User: The target is RES family NAD+ phosphorylase from Burkholderia gladioli, possibly just one domain of it.
Target sequence: MGLDSRAPCTSGAQYSGELYRYTMPEYAEGTWNLYQRNIDSNHRYSPPGVGAIYAGTTPQTSLAEVTSYEPLKGQVLVTKNFVINNVLDLTNPAARQALGVTVDQLTQPSHGGAAYDTTQAISTWAREQGYHAILAPSAQLQGGVNLISFKPLGR
Starting minibinder, the first working design: MLSLRIAERVREGLKRGEFVTFPGLEPYVKIRIGGQSIYFSIEALLEALRRLLSSELESPPSDDEIEAAVEYLRRVARLFEESRRR

Predicted complex (target, then binder):
Amino acid sequence: MGLDSRAPCTSGAQYSGELYRYTMPEYAEGTWNLYQRNIDSNHRYSPPGVGAIYAGTTPQTSLAEVTSYEPLKGQVLVTKNFVINNVLDLTNPAARQALGVTVDQLTQPSHGGAAYDTTQAISTWAREQGYHAILAPSAQLQGGVNLISFKPLGR
Amino acid sequence: MLSLRIAERVREGLKRGEFVTFPGLEPYVKIRIGGQSIYFSIEALLEALRRLLSSELESPPSDDEIEAAVEYLRRVARLFEESRRR
């Protein structure tokens, strides 16, 4: 990874709009918070120990993400409007070119262990630069976009 | 019947709800709670009702009570679909 650790964090984009998550009904009010289970898990943009909140920018993206391993089992779709500053926008080709990554590298299937090396390196670098979130192509829906928040979005 | 009474309260709340269809997805019932919107499919709404009934009762609801709530919600969904065609 050819990231420059001195890049300014204040150059991030803004996301303004709705975000979508599927969750069990009893967790719907708190779905925008970061829980210990999220922190302990190994995910595409969050190695164990750091955590992130993953949300689709459309309902269809969120459905593809939540059903990638299992069908729905009573989850509801929750949405809220957000304004999120300091976003690393990986849907921007210029940002990907600057980081030396391709969409294929960002969307590698999770089988085989190493699929997350690139995306977790980007996430680690982004957190160090002061970004609050990443906007990224979905691995589960072509053309879909997720927002990955390093911060609770709560309330 | 206790479950029917709870289903009536849910129905009254849903009268102010909106039936919403996203492209490529099944219809949802939209309910606004605490500054966010929560979209329930029929099955998700039934599961939410089942869980609520279990937490509000000294014993779990009977299969008959669950079926009555299910049938009520199916009726609401059919009425919503019919009204959309007018």
Structures and outcomes alike are computed here, and none of them is a laboratory measurement.
The first candidate carries two mutations, F to N at position 22 and A to W at position 44. F22 sits in a loop and packs against the target's P59, while A44, on the second helix, only grazes the target's G74, Q75 and V76. Is this variant worth pursuing for binding?

Expert: No, it is predicted to bind far worse, so the working design stays as it is. The model finds no binding pose it trusts, which leaves no new contacts to read. N22 is polar and probably a poor partner for P59, but W44 is also a large intrusion where alanine was small, and the two can't be separated.

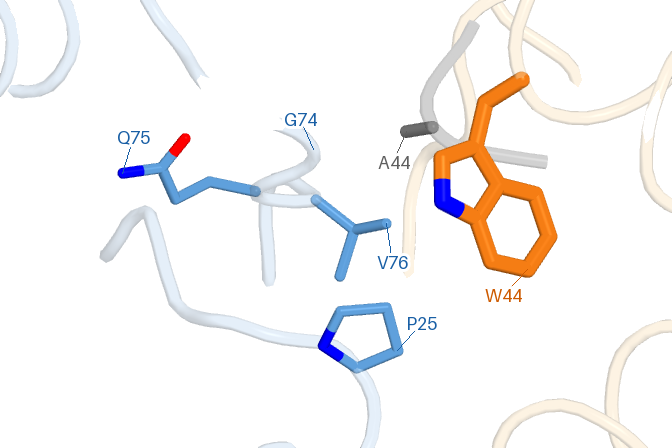
A to W at position 44, with the old side chain in gray, the new one in orange and the target's G74, Q75 and V76 in blue. Only one of the repeated predictions is pictured each time, with dashes for its possible hydrogen bonds; only those that persist from model to model count as bonds in the text.

User: Next, S to V at position 37 and Y to W at position 39, both on the binder's second strand. S37 pairs backbone to backbone with the target's T79. Y39 does the same with L77, and its ring lies against L77 and T79. What is the effect on the binder's affinity for the target?

Expert: Affinity is predicted to drop sharply, and neither mutation is kept. Again the model can't place the binder with confidence. The old contacts don't explain this well, since backbone pairing doesn't depend directly on the side chain. The larger tryptophan may fit poorly beside L77 and T79, but that is only an inference.

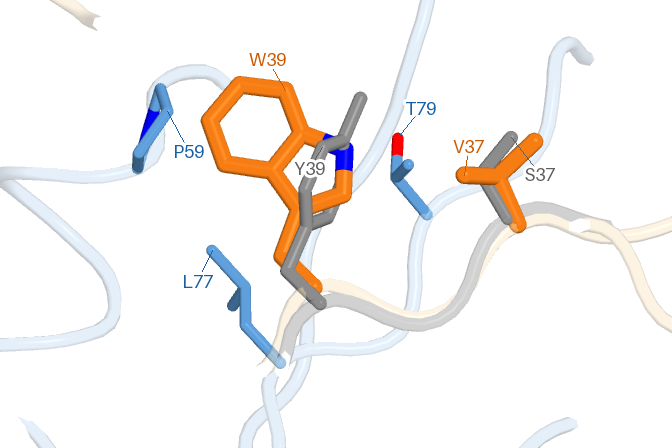
S to V at position 37 and Y to W at position 39, near the target's P59, L77 and T79.

User: The third candidate has Q to H at position 36, S to T at position 37 and A to I at position 44. Q36, on the second strand, hydrogen-bonds through its side chain to the backbone of the target's A28 and to W32, and packs on V78 and K80. S37 and A44 have the contacts already described. Is it better, worse, or the same as the working design for binding the target?

Expert: Worse, and by a large margin in the prediction, so the working design is unchanged. No reliable pose comes back. Histidine has a different shape from glutamine and may not be able to replace both of its hydrogen bonds, though three mutations arrived together and any of them could be responsible.

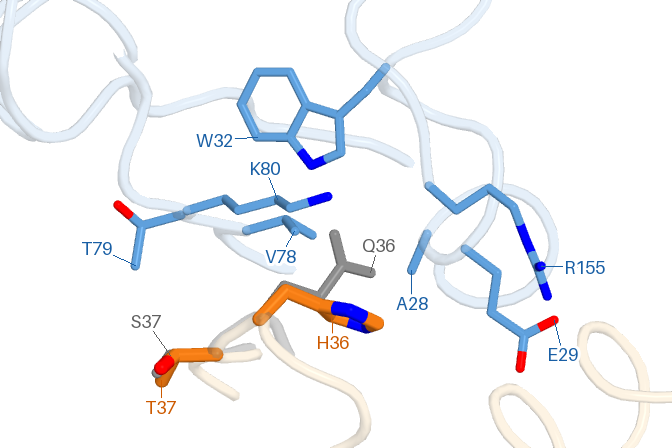
Q to H at position 36 and S to T at position 37, near the target's A28, W32, V78, T79 and K80.

User: Now I to V at position 33 and S to R at position 37. I33, on the first strand, just reaches the target's E29, and S37 offers its backbone pairing with T79. Does this pair damage the interface between the binder and the target?

Expert: No, it likely benefits binding: the candidate is predicted to be better and becomes the working design. R37 keeps the backbone pairing, packs on T79 and forms a salt bridge with the target's E18, a natural match of opposite charges. V33 now packs on E29. Elsewhere, L2 gains contact with E26, R5 a salt bridge with E29, and F40 contact with P25. The share owed to each mutation is unknown.

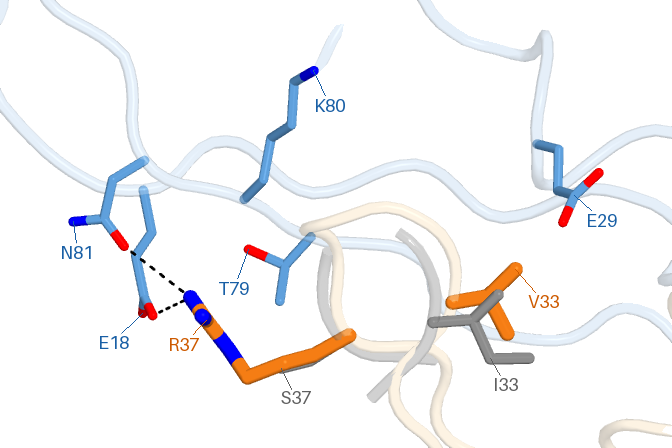
I to V at position 33 and S to R at position 37, near the target's E18, E29, T79, K80 and N81.

User: From that design, take I to F at position 38 and R to N at position 51. I38, on the second strand, packs on the target's A28, V76 and V78. R51, on the second helix, makes a salt bridge with E26. Is the interaction with the target likely to be reinforced?

Expert: No, it is likely undermined, with a prediction far below the working design, which stays. There is no dependable pose to inspect. Asparagine is uncharged, so it can't hold the salt bridge to E26. Phenylalanine may also be too bulky at position 38, and the pair doesn't show which change matters more.

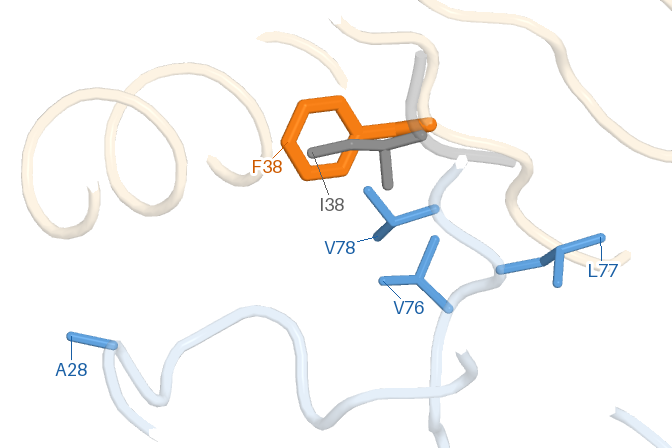
I to F at position 38, near the target's A28, V76, L77 and V78.

User: The next candidate has Q to M at position 36 and V to E at position 70. Q36 still has its hydrogen bonds to W32 and the backbone of A28, plus packing on V78 and K80. V70, on the third helix, has no steady contact with the target. Is this one worth pursuing for binding?

Expert: Yes, it is predicted to bind better, and both mutations are carried forward. M36 gives up the hydrogen bonds but packs on the target's A28, E29, V78 and K80. Its nonpolar side chain probably suits A28 and V78. I38 loses its contact with V78, and E70 touches nothing steadily, so any part it plays can't be read from the contacts.

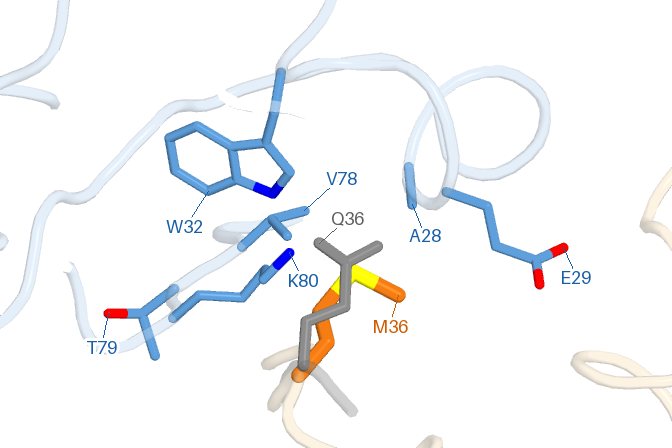
Q to M at position 36, near the target's A28, E29, W32, V78 and K80.

User: What about M to I at position 36 with I to Y at position 38? M36 has the four packing contacts you just listed, and I38 now packs on the target's A28 and V76. What does that do to the binder's affinity?

Expert: Affinity is predicted to decrease greatly, so the working design keeps M36 and I38. I36 retains only K80, perhaps because isoleucine is shorter than methionine. Y38 touches A28 and V78 but not V76. E47 picks up G74, while R5 loses its salt bridge with E29 and F40 its contact with P25. The two mutations remain entangled.

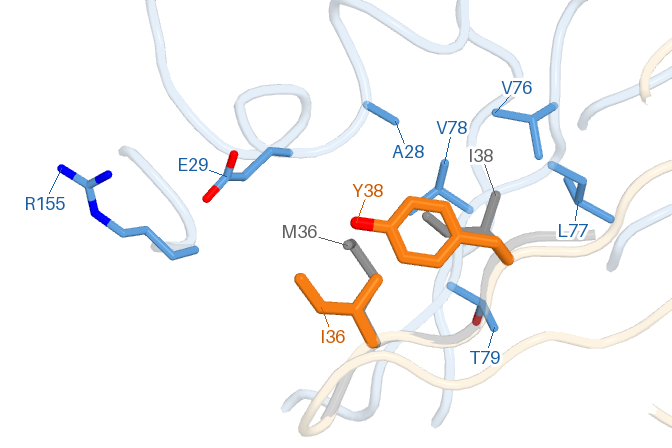
M to I at position 36 and I to Y at position 38, near the target's A28, E29, V76, V78 and T79.

User: Another triple: K to R at position 15 on the first helix, F to L at position 19 in a loop, and E to R at position 71 on the third helix. None of the three old residues has a steady contact with the target. Is the candidate better, worse, or the same as the working design?

Expert: About the same, by prediction, and the working design doesn't change. The new residues make no steady contact either, which fits the flat result. It suggests that these positions tolerate substitution, at least in this combination.

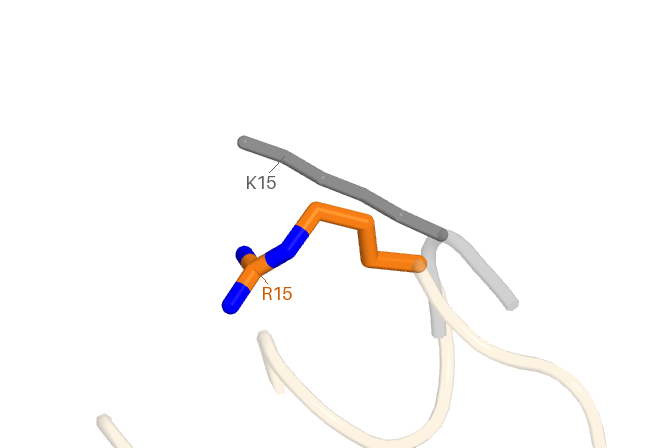
K to R at position 15, where no target residue is close enough to be drawn.

User: Then G to W at position 35 and M to E at position 36. G35, in the loop before the second strand, only skims the target's T79 and K80, and M36 packs on A28, E29, V78 and K80. Does this damage the interface?

Expert: Yes, binding likely suffers; the candidate is predicted to be worse and is set aside. E36 gains a hydrogen bond to W32 and still packs on V78, but loses A28, E29 and K80. Its negative charge is probably unwelcome near the target's E29. W35 touches no more than the glycine did, and I38 regains V78. The tryptophan's own effect isn't isolated.

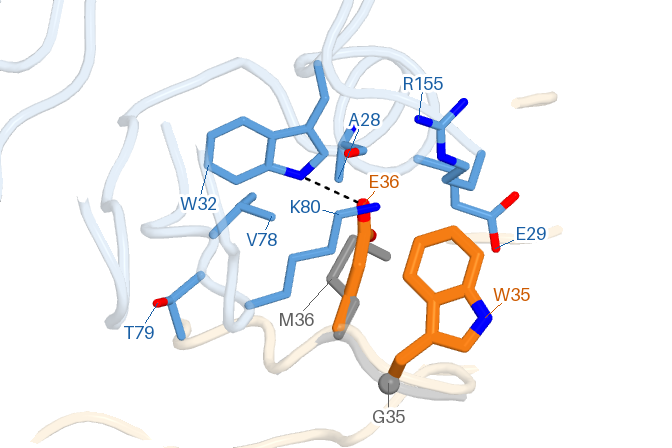
G to W at position 35 and M to E at position 36, near the target's A28, E29, W32, V78, T79 and K80.

User: Next come M to Y at position 1, I to N at position 38 and R to N at position 51. M1, in the opening loop, lightly meets the target's E26. I38 packs on A28 and V76, and R51 has its salt bridge with E26. Is the interaction likely to be reinforced?

Expert: No, it is likely undermined, and heavily, so the working design stands. The model offers no pose worth interpreting. Asparagine at position 38 puts a polar group where a nonpolar one met A28 and V76, a likely mismatch. The loss of R51's charge could matter as well, and the triple doesn't divide the blame.

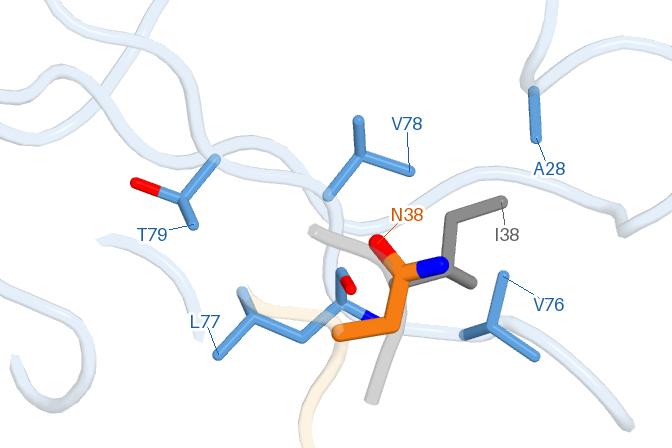
I to N at position 38, near the target's A28, V76, L77, V78 and T79.

User: Now L to Y at position 2 and R to Y at position 5. L2, in the opening loop, packs on the target's P25, and R5, on the first helix, has a salt bridge with E29. Is the double variant worth pursuing for binding?

Expert: Not for binding; it is predicted to be about unchanged, and the working design keeps L2 and R5. Y2 packs on P25 and E26, and Y5 packs on E29 without the salt bridge. The added tyrosine contacts may offset the lost charge pairing, though opposing effects of the two mutations could also be hidden here.

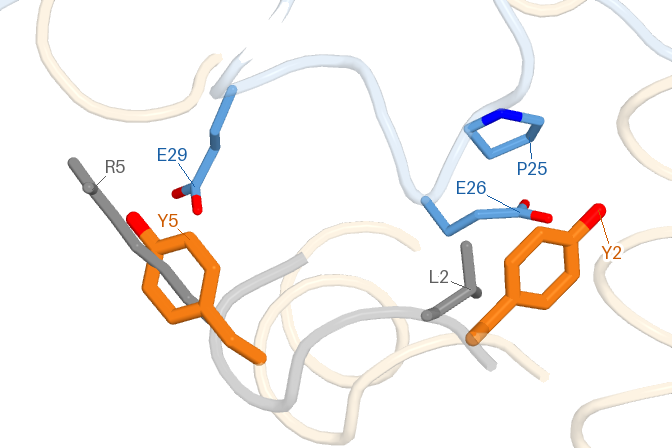
L to Y at position 2 and R to Y at position 5, near the target's P25, E26 and E29.

User: The following candidate has F to M at position 22 and R to K at position 37. F22 packs on the target's P59. R37 has its salt bridge with E18, backbone pairing with and packing on T79, and now a hydrogen bond to N81. How does this affect affinity?

Expert: Affinity is predicted to decrease, and the working design is retained. M22 still packs on P59, and K37 keeps everything except the hydrogen bond to N81. The contacts explain the drop only partly. Losing the aromatic ring at position 22 may contribute, but the pair leaves that unsettled.

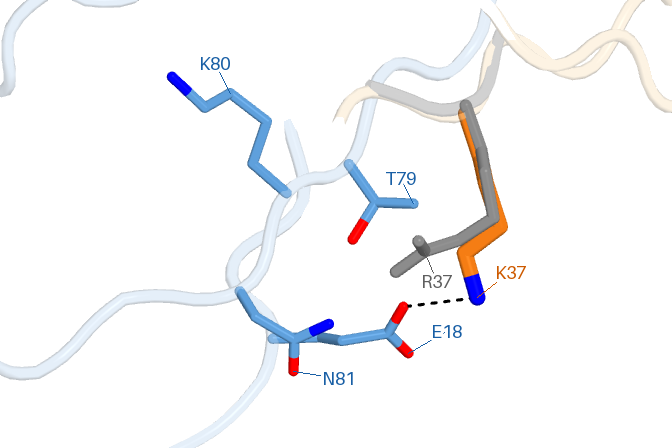
R to K at position 37, near the target's E18, T79, K80 and N81.

User: And R to Q at position 37 with F to M at position 40? R37 has the contacts just given, and F40, on the same strand, packs on the target's P25 and V76. Is this better, worse, or the same?

Expert: Worse, by a wide predicted margin, so neither mutation is adopted. No trustworthy pose emerges. Glutamine is neutral and can't form the salt bridge with E18. That is unlikely to be the whole story, because the starting design had no such bridge, and F40's replacement is tied up in the same result.

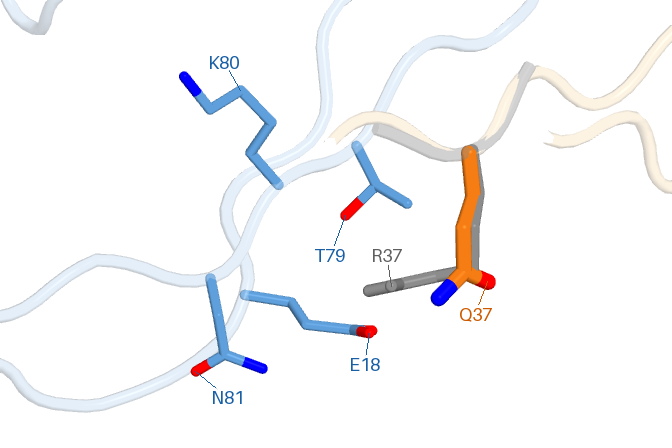
R to Q at position 37, near the target's E18, T79, K80 and N81.

User: The next three mutations are G to P at position 17 in a loop, K to E at position 30 on the first strand, and R to Q at position 86 at the chain's end. None of the old residues has a steady contact with the target. Would this damage the interface?

Expert: No, it likely benefits binding: the candidate is predicted to be far better and becomes the working design. The contacts don't explain why. P17, E30 and Q86 don't touch the target steadily either, and the one listed change is that R37 loses its hydrogen bond to N81. Which of the three mutations matters is unknown.

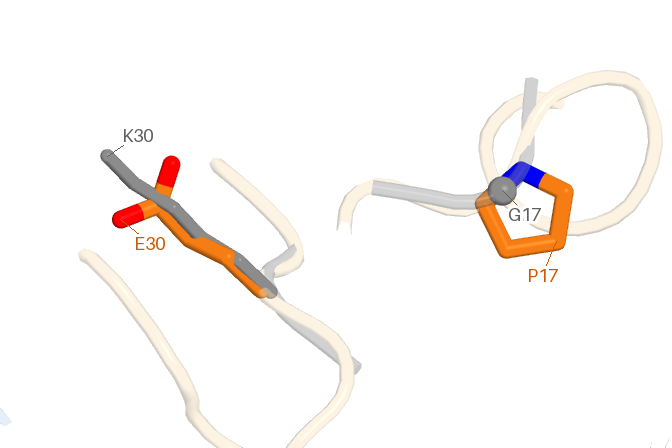
G to P at position 17 and K to E at position 30, where no target residue is close enough to be drawn.

User: Building on that, consider G to V at position 24, A to T at position 44 and E to R at position 47. G24, in a loop, and E47, on the second helix, have no steady target contact, and A44 still grazes G74, Q75 and V76. Is the interaction likely to be reinforced?

Expert: No, it is likely undermined, with a predicted result far worse than the working design, which remains. T44 packs on G74, R47 brushes K73 and G74, V24 skims L63, and I38 gains V78. Against that, P23 loses its backbone hydrogen bond to Q60, and L25 loses P59 and Q60. Valine is bulkier than glycine and may disturb those neighbors, though the triple doesn't prove it.

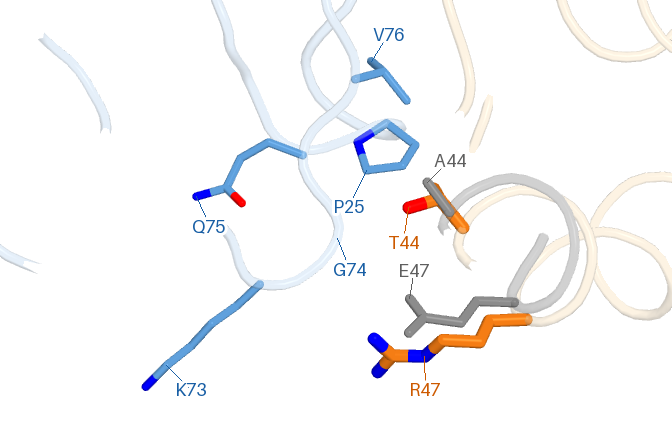
A to T at position 44 and E to R at position 47, near the target's K73, G74, Q75 and V76.

User: What about L to A at position 49 on the second helix and Y to K at position 72 on the third? Neither old residue steadily contacts the target. Is the variant worth pursuing for binding?

Expert: Not for binding; the prediction is about the same, and the working design stays put. A49 and K72 make no steady contact either, so the interface offers no reason to expect a shift.

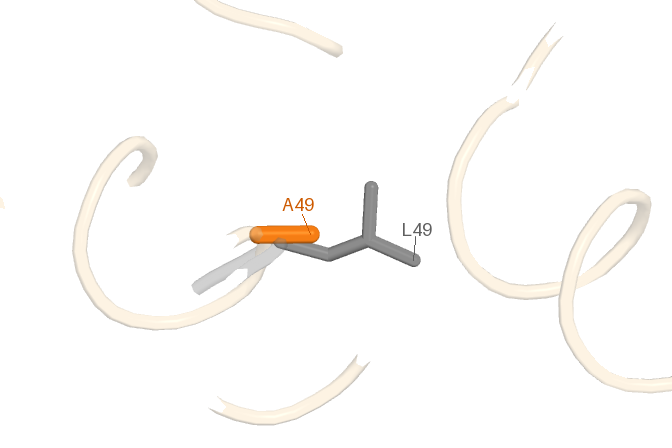
L to A at position 49, where no target residue is close enough to be drawn.

User: Last, L to F at position 2 and S to K at position 3, both in the opening loop. L2 packs on the target's P25, and S3 hydrogen-bonds to E29. What is the effect on affinity?

Expert: No discernible effect is predicted, and the working design is kept. F2 packs on E26, A28 and E29 instead of P25, and K3 packs on E26 while the hydrogen bond to E29 disappears. I6 shifts from E29 to P25, I38 gains V78, and L52 gains E26. The gains and losses may roughly cancel.

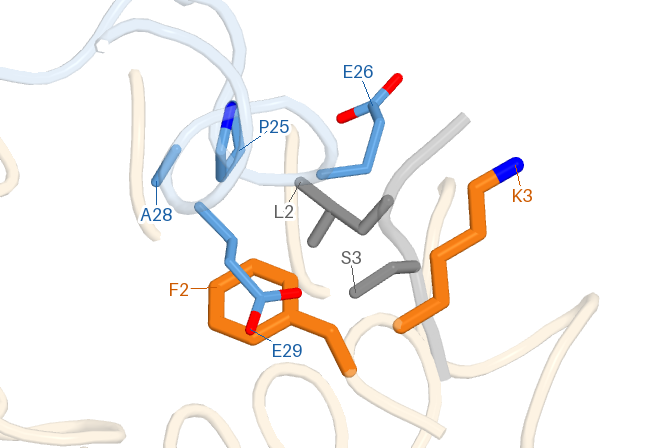
L to F at position 2 and S to K at position 3, with the old binder laid onto the new pose, near the target's P25, E26, A28 and E29.

User: Which design finishes as the overall best, and what does this target want from a binder?

Expert: The best is the candidate with P17, E30 and Q86, built on V33, M36, R37 and E70. It is predicted to be far better than the starting design.
Final sequence: MLSLRIAERVREGLKRPEFVTFPGLEPYVEIRVGGMRIYFSIEALLEALRRLLSSELESPPSDDEIEAAEEYLRRVARLFEESRRQ

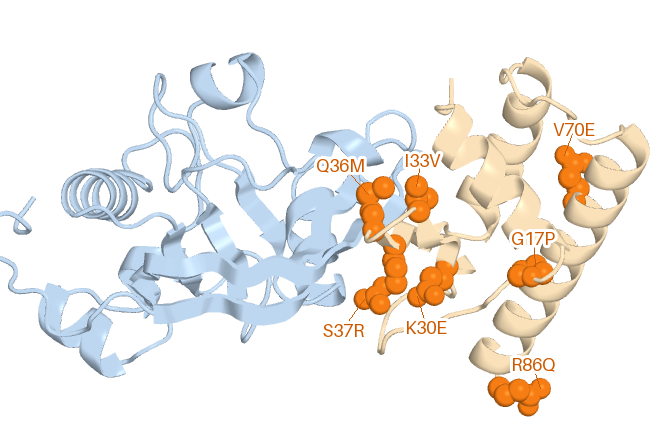
The whole final complex, with the target in pale blue, the binder in pale orange and the side chains that differ from the start as orange spheres.

The predictions favor a binder whose second strand pairs with the target's own strand. R37 and Y39 provide backbone pairing to T79 and L77. Position 36 favors a long, nonpolar side chain: methionine came out ahead of glutamine, while isoleucine and glutamate fell behind, each with a second mutation present. Position 37 favors arginine, whose positive charge faces E18. Position 38 seems to want isoleucine against A28 and V76, since phenylalanine, tyrosine and asparagine all came with large predicted losses, though never alone.

Around that strand, F22, P23 and L25 cover P59, Q60 and L63, so an aromatic residue at 22 and glycine at 24 look like the safer choices. R51 answers the negative charge of E26. The opening segment, at positions 2, 3 and 5, is more forgiving and accepted aromatic or charged replacements near P25, E26 and E29 with little predicted change.

What to avoid is a polar residue at 38, a negative charge at 36 near E29, and probably anything larger than alanine at 44, although every test there was mixed with other mutations. Positions without target contact often tolerate change, but the gain from 17, 30 and 86 together shows that they can still matter to the prediction for reasons the contacts don't reveal.